# A helical minibinder against the toxin HigB-2

One glutamate stood out on the bacterial toxin HigB-2. It sat on a helix at the edge of a hydrophobic stretch, where a methionine, an arginine and a phenylalanine of the 78-residue starting minibinder converged on it.

Target sequence: MTRVFVSTVDFDKYWAALGLADDDLYALQNELLNDPASGDLIQQSGGARKIRVAARGHGKRGGARVIYVDILFHEKIYFLTAYPKDKKDDLTPAEKKAISILIKTLKTELKTGRNR

Starting binder: SKAEETVKESEKLVQEYVELAANADLKEFSKKFKKLFKEFKELQKEKGLSEDMRMQVRFGKIVAQIMANHFKDKAEMQ

The predicted pose of the binder on its target:
Amino acid sequence: MTRVFVSTVDFDKYWAALGLADDDLYALQNELLNDPASGDLIQQSGGARKIRVAARGHGKRGGARVIYVDILFHEKIYFLTAYPKDKKDDLTPAEKKAISILIKTLKTELKTGRNR
Amino acid sequence: SKAEETVKESEKLVQEYVELAANADLKEFSKKFKKLFKEFKELQKEKGLSEDMRMQVRFGKIVAQIMANHFKDKAEMQ
Repeated sequence: MTRVFVSTVDFDKYWAALGLADDDLYALQNELLNDPASGDLIQQSGGARKIRVAARGHGKRGGARVIYVDILFHEKIYFLTAYPKDKKDDLTPAEKKAISILIKTLKTELKTGRNR
Repeated sequence: SKAEETVKESEKLVQEYVELAANADLKEFSKKFKKLFKEFKELQKEKGLSEDMRMQVRFGKIVAQIMANHFKDKAEMQ
């Protein structure tokens, strides 16, 4: 199975702020290559998922959450954001709306892109 | 506020793309989302945003970067 992982400058900053390195990202990517649906589906997001990763900050272990979406038709997994688990319980309605609009747009483009 | 206007502009731009679909000028949409990305990046520096608006600006920036790159890649595949 093949996927291209897409990140943003914001995701890269959050990853570094969580104390995570390239090896941690490679481990997450390999897990998602084995099972892109391994994260929990976020209701009312249009298909985004959350997955927990081990994270280190200030010399102590803690959990972090990564929000991602798998767009199968493009063979892409988008890393949207990451944050420490103890600082945020759930995405806000505004965040869910923004994610659902993004997903709708990417899937709409699928209809126009695949017919060639 | 400027932040509210930028969020509304971003939502309008997405709607315009959805309505045009196959007829959309992909290079033009890429440039518009790149402009929005830069606007959101500057808005993140403002101190007076409410927590709700700050969250919307943060996600607007993330979405704008993804869209700008997405439309750029799609245009280059043609």

That glutamate was target E95. Binder helix 3 made most of the contacts, with helix 1 alongside it. All structures and effects on binding described here were computed, not measured.

## Helix 3 along the hydrophobic stretch

Round 1 made the swap F59W in helix 3, and predicted binding was much stronger. The phenylalanine had rested against target T81, E95, A98 and I99. Tryptophan kept those neighbors, reached target L80 and formed a hydrogen bond to E95. The indole probably suited this partly polar pocket because it offered both a larger ring and an NH donor. This variant became the reference, the design on which the next swap was made and judged.

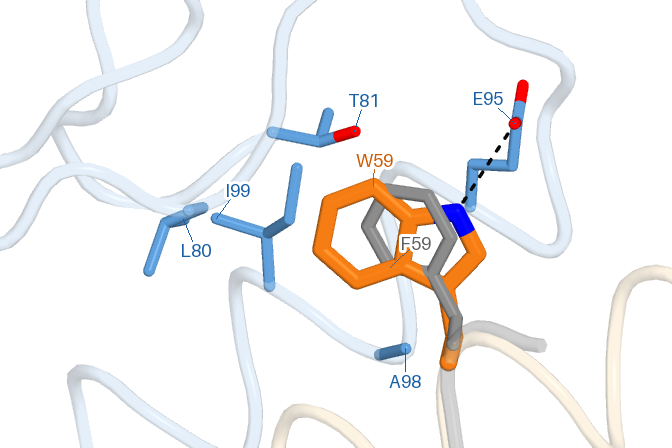
F59W, with the old side chain in gray, the new one in orange, and target L80, T81, E95, A98 and I99 in blue. Only one of the repeated predictions is pictured each time, with dashes for its possible hydrogen bonds; some don't hold up in repeat predictions, and the text doesn't count them.

Round 2 combined M55K and K74L, at opposite ends of helix 3, and was predicted to strengthen binding. Like the methionine, binder K55 lay against target E95, but it brought a complementary charge. Binder L74 gave up a salt bridge to target E109 and only grazed target H74. Elsewhere, binder Q56, R58 and W59 gained contact with target A94, D10 and I67, respectively, while W59 lost target A98 and binder M67 lost target L106. Neither swap could be credited alone, and both were carried forward.

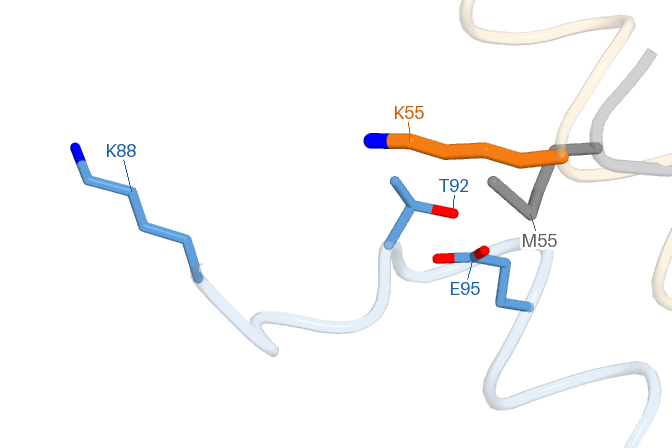
M55K beside target K88, T92 and E95.

In round 3, M67L in helix 3 was favored by the calculation. Leucine kept the methionine's contacts with target L102 and T105 and recovered the one with L106. A branched, less flexible side chain may have fitted better between the two target leucines. The swap joined the reference.

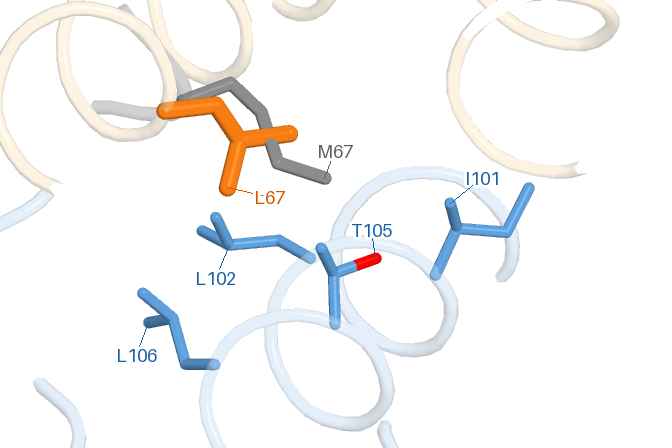
M67L facing target I101, L102, T105 and L106.

## The polar rim and the loop after helix 1

Round 4 tried E11D in helix 1, and the predicted effect was neutral. Binder E11 had formed a salt bridge with target K97, whereas the shorter aspartate merely brushed target I101. The bridge apparently contributed little, as is common for ion pairs that compete with water. The reference kept E11.

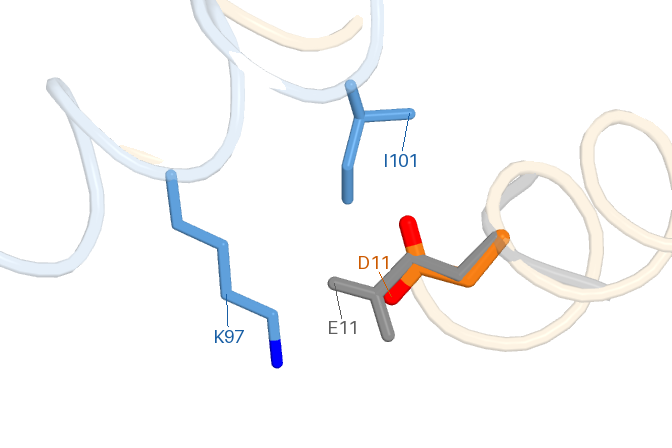
E11D near target K97 and I101.

Round 5 paired A24R in the loop with H70Y in helix 3, and predicted binding was weaker. Binder residue 24 traded a glancing contact with target R114 for equally faint ones with T108 and T112. The tyrosine retained the histidine's packing against target H74 and L106, reached E109, and made hydrogen bonds to H74, E109 and the L106 backbone. These added contacts did not explain the loss, and the pair was dropped.

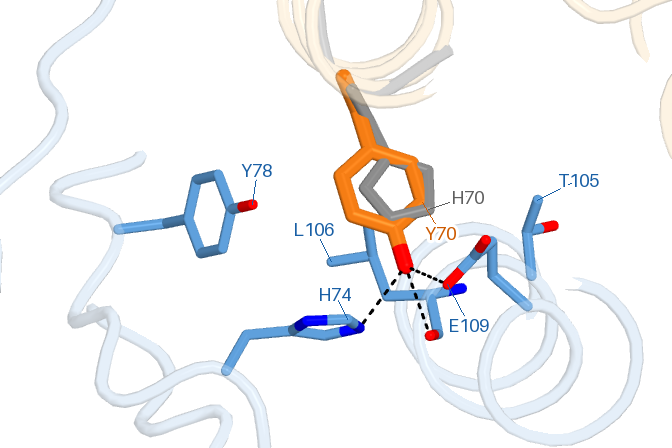
H70Y among target H74, Y78, T105, L106 and E109.

The loop swaps of round 6, A22L and A24L, were predicted to be damaging. Binder residue 22 lost its backbone hydrogen bond to target R114 and leaned on K111 instead, while residue 24 found no lasting partner. Binder Y17 gained a hydrogen bond to the target T108 backbone, but binder L67 lost target L106. The bulkier loop may have disturbed neighboring packing. Both alanines stayed.

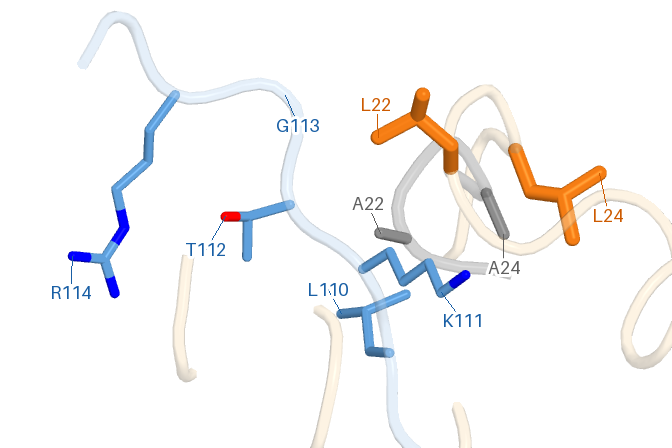
A22L and A24L beside target residues L110 through R114.

Round 7 introduced D73T late in helix 3 and was predicted to be tolerated. The aspartate's salt bridge to target K76 dwindled to a marginal contact with threonine, which suggested that this peripheral charge pair was dispensable. The reference did not change.

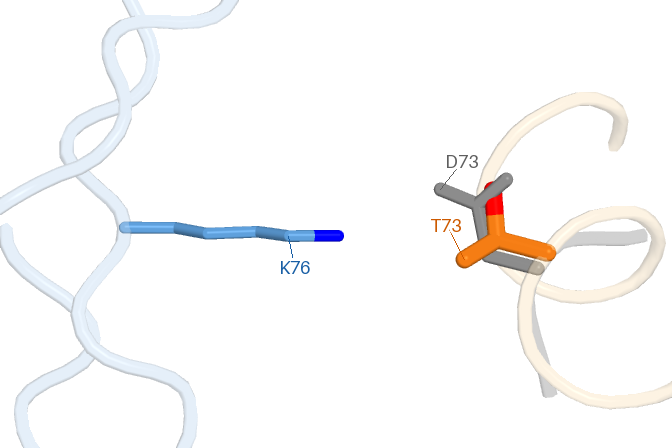
D73T next to target K76.

In round 8, A22G in the loop and K61L in helix 3 left predicted binding about the same. Glycine lost the hydrogen bond to target R114 and just skimmed K111. Binder K61 had scarcely reached target V9 and D10, and leucine made no persistent contact, so there was probably little to lose there. Binder F71 picked up target T105. Neither swap was kept.

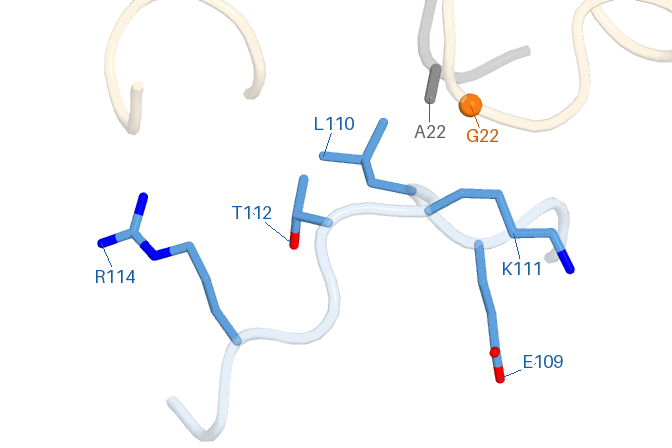
A22G with target E109, L110, K111, T112 and R114.

## The central patch and its flanks

Round 9 made I66N in helix 3, and the predicted effect was strongly negative. The isoleucine had nestled among target T8, Y78, L102 and L106. The variant could not be placed reliably on the target, so its contacts were unknown. A likely cause was the cost of burying a polar amide in a largely nonpolar patch. I66 remained in the reference.

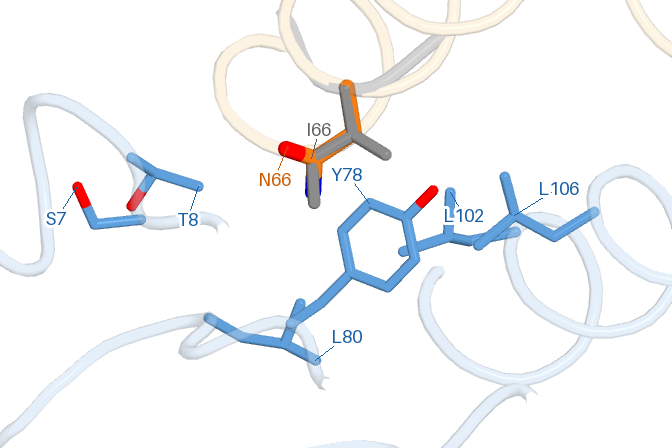
I66N, laid onto the earlier design's pose, with target S7, T8, Y78, L80, L102 and L106.

Y17F, in helix 1, was neither favored nor disfavored by the calculation in round 10. Phenylalanine lay against target T105 and T108 as tyrosine had, and also met L110. The ring seemed sufficient without its hydroxyl, but the swap was not adopted.

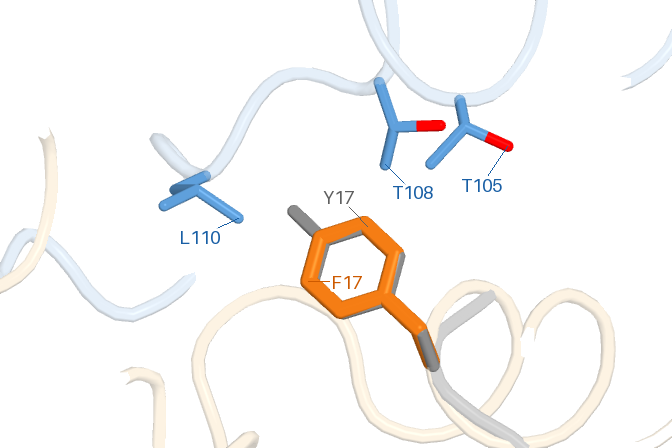
Y17F against target T105, T108 and L110.

Round 11 combined V14A in helix 1 with R58K in helix 3, and the pair was predicted to be tolerated. Where valine had pressed against target I101, alanine only grazed I101 and T105. Lysine kept the arginine's contact with target Y14 but lost its salt bridge to D10 and hydrogen bond to T81. Binder K61 then paired with target D10, which may have compensated. The reference stood.

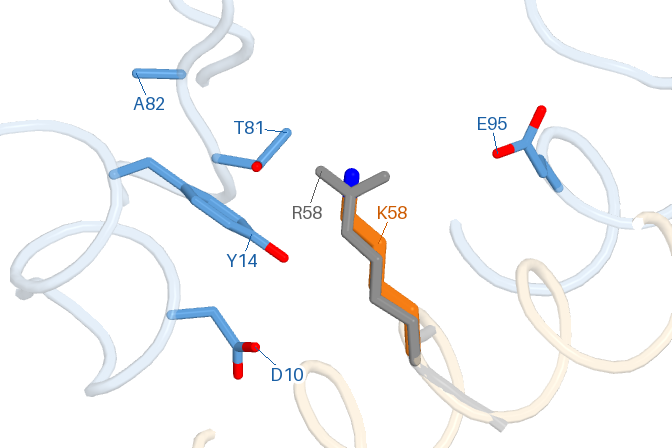
R58K with target D10, Y14, T81, A82 and E95.

Round 12 brought back Y17F together with Q65E in helix 3, with no appreciable change in predicted binding. Binder F17 again added target L110. Like the glutamine, binder E65 sat against target T8 and V9 and was modelled with a hydrogen bond to the V9 backbone, so their similar shapes may have mattered more than charge. Binder A22 gained target K111, and F37 in binder helix 2 lost target V9. Both swaps were set aside.

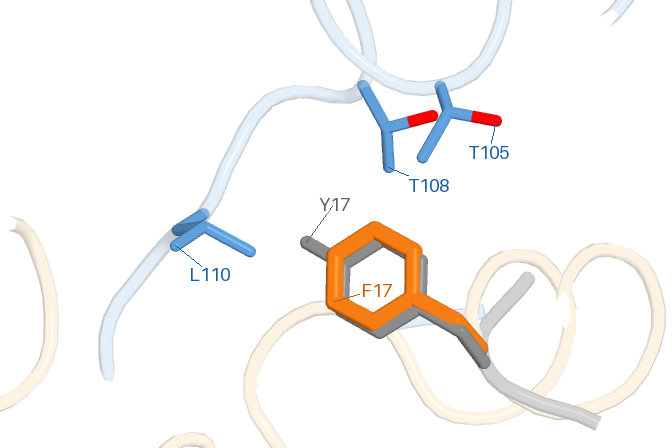
Y17F alongside target T105, T108 and L110.

## The periphery, from target K76 to the C-terminal tail

For D73W in helix 3, tested in round 13, the predicted effect was neutral. Tryptophan replaced the salt bridge to target K76 with packing against target H74 and K76. Since aspartate, threonine and tryptophan fared alike, this position appeared permissive. The reference retained D73.

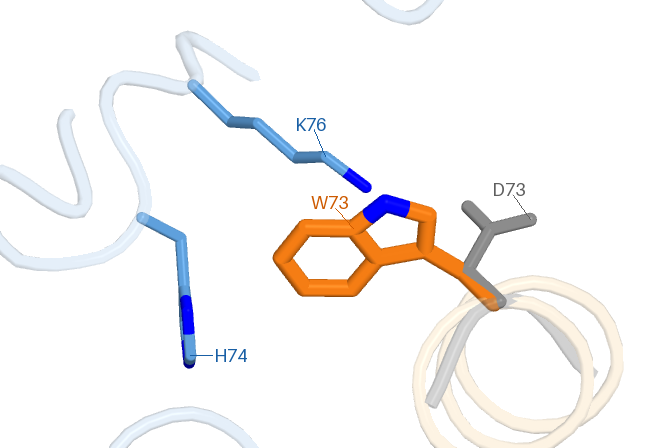
D73W beside target H74 and K76.

Round 14 tested the loop swap A22G alone, and it was predicted to be tolerated. The backbone hydrogen bond to target R114 gave way to faint contacts with E109, L110 and K111. Losing that bond was therefore unlikely to explain round 6 by itself. Glycine was not carried forward.

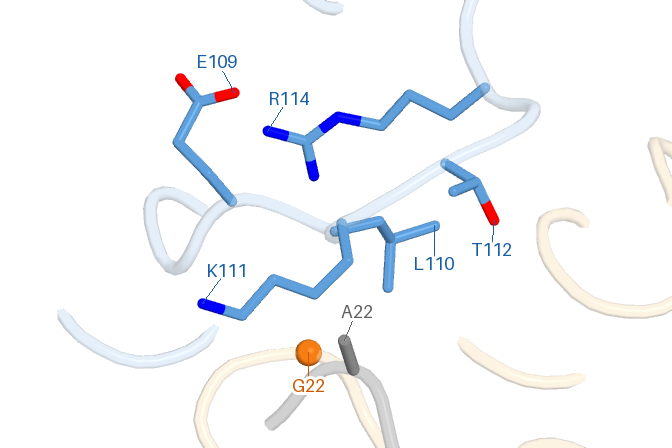
A22G near target E109 through T112 and R114.

Round 15 joined V14F in helix 1 to A22Y in the loop and was predicted to weaken binding. Phenylalanine extended the valine's contact with target I101 to K104 and T105. Tyrosine rested on target T112 and lost the bond to R114, while binder F71 gained target T105. The contacts gave no clear cause. Bulk at binder position 22 would fit round 6 as well, although F14 could also have been responsible. The pair was discarded.

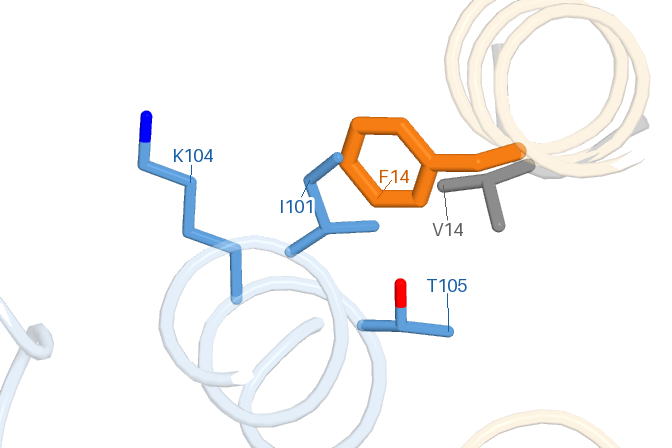
V14F facing target I101, K104 and T105.

With A22P in round 16, predicted binding was essentially unchanged. Proline lacked the loop's hydrogen bond to target R114 and lightly touched T112. As with glycine, a compact residue seemed to be accommodated, and the reference stayed as it was.

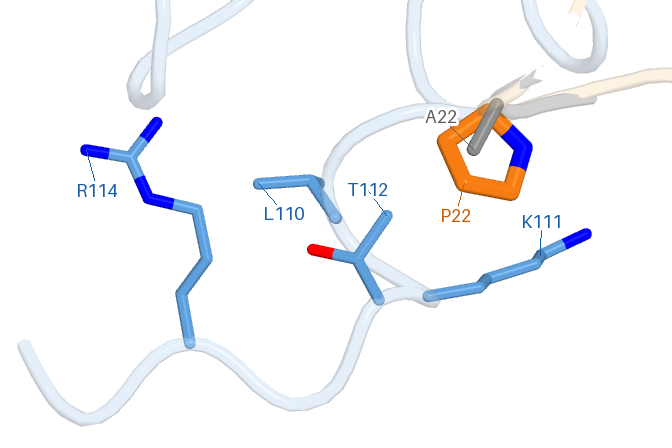
A22P with target L110, K111, T112 and R114.

## The interface as a whole

The best design was the reference from round 3, carrying M55K, F59W, M67L and K74L. Its interface was modelled with confidence, and its predicted binding was much stronger than that of the start.

Final binder: SKAEETVKESEKLVQEYVELAANADLKEFSKKFKKLFKEFKELQKEKGLSEDMRKQVRWGKIVAQILANHFKDLAEMQ

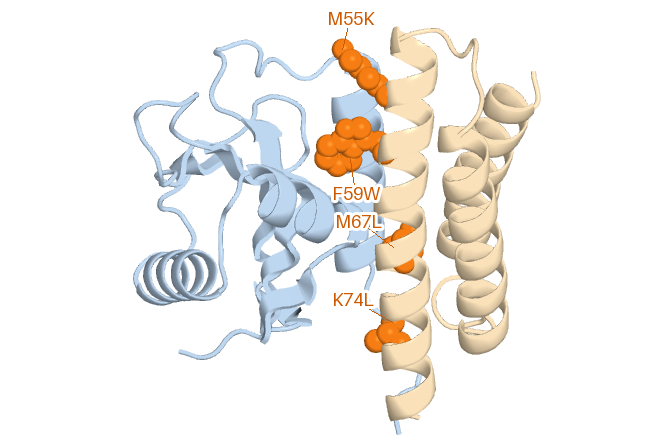
The whole final complex, with the target in pale blue, the binder in pale orange and the side chains that differ from the start as orange spheres.

Against HigB-2, the predictions favored a hydrophobic face on binder helix 3. This meant tryptophan at 59, reaching target L80 and donating a hydrogen bond to E95; a nonpolar residue such as isoleucine at 66, against target Y78, L102 and L106; and leucine beside it at 67. Lysine at binder position 55 and leucine at 74 were favored together, their separate roles unresolved.

The calculation was largely indifferent to the rim salt bridges from binder positions 11 and 73, and it accepted conservative swaps at 17, 58 and 65. It argued most clearly against a polar residue such as asparagine at 66. Larger side chains at 14, 24 and 70, and leucine or tyrosine at 22, also appeared in disfavored variants, though only in pairs, so the predictions more tentatively favored keeping those positions as they were and the loop residues small.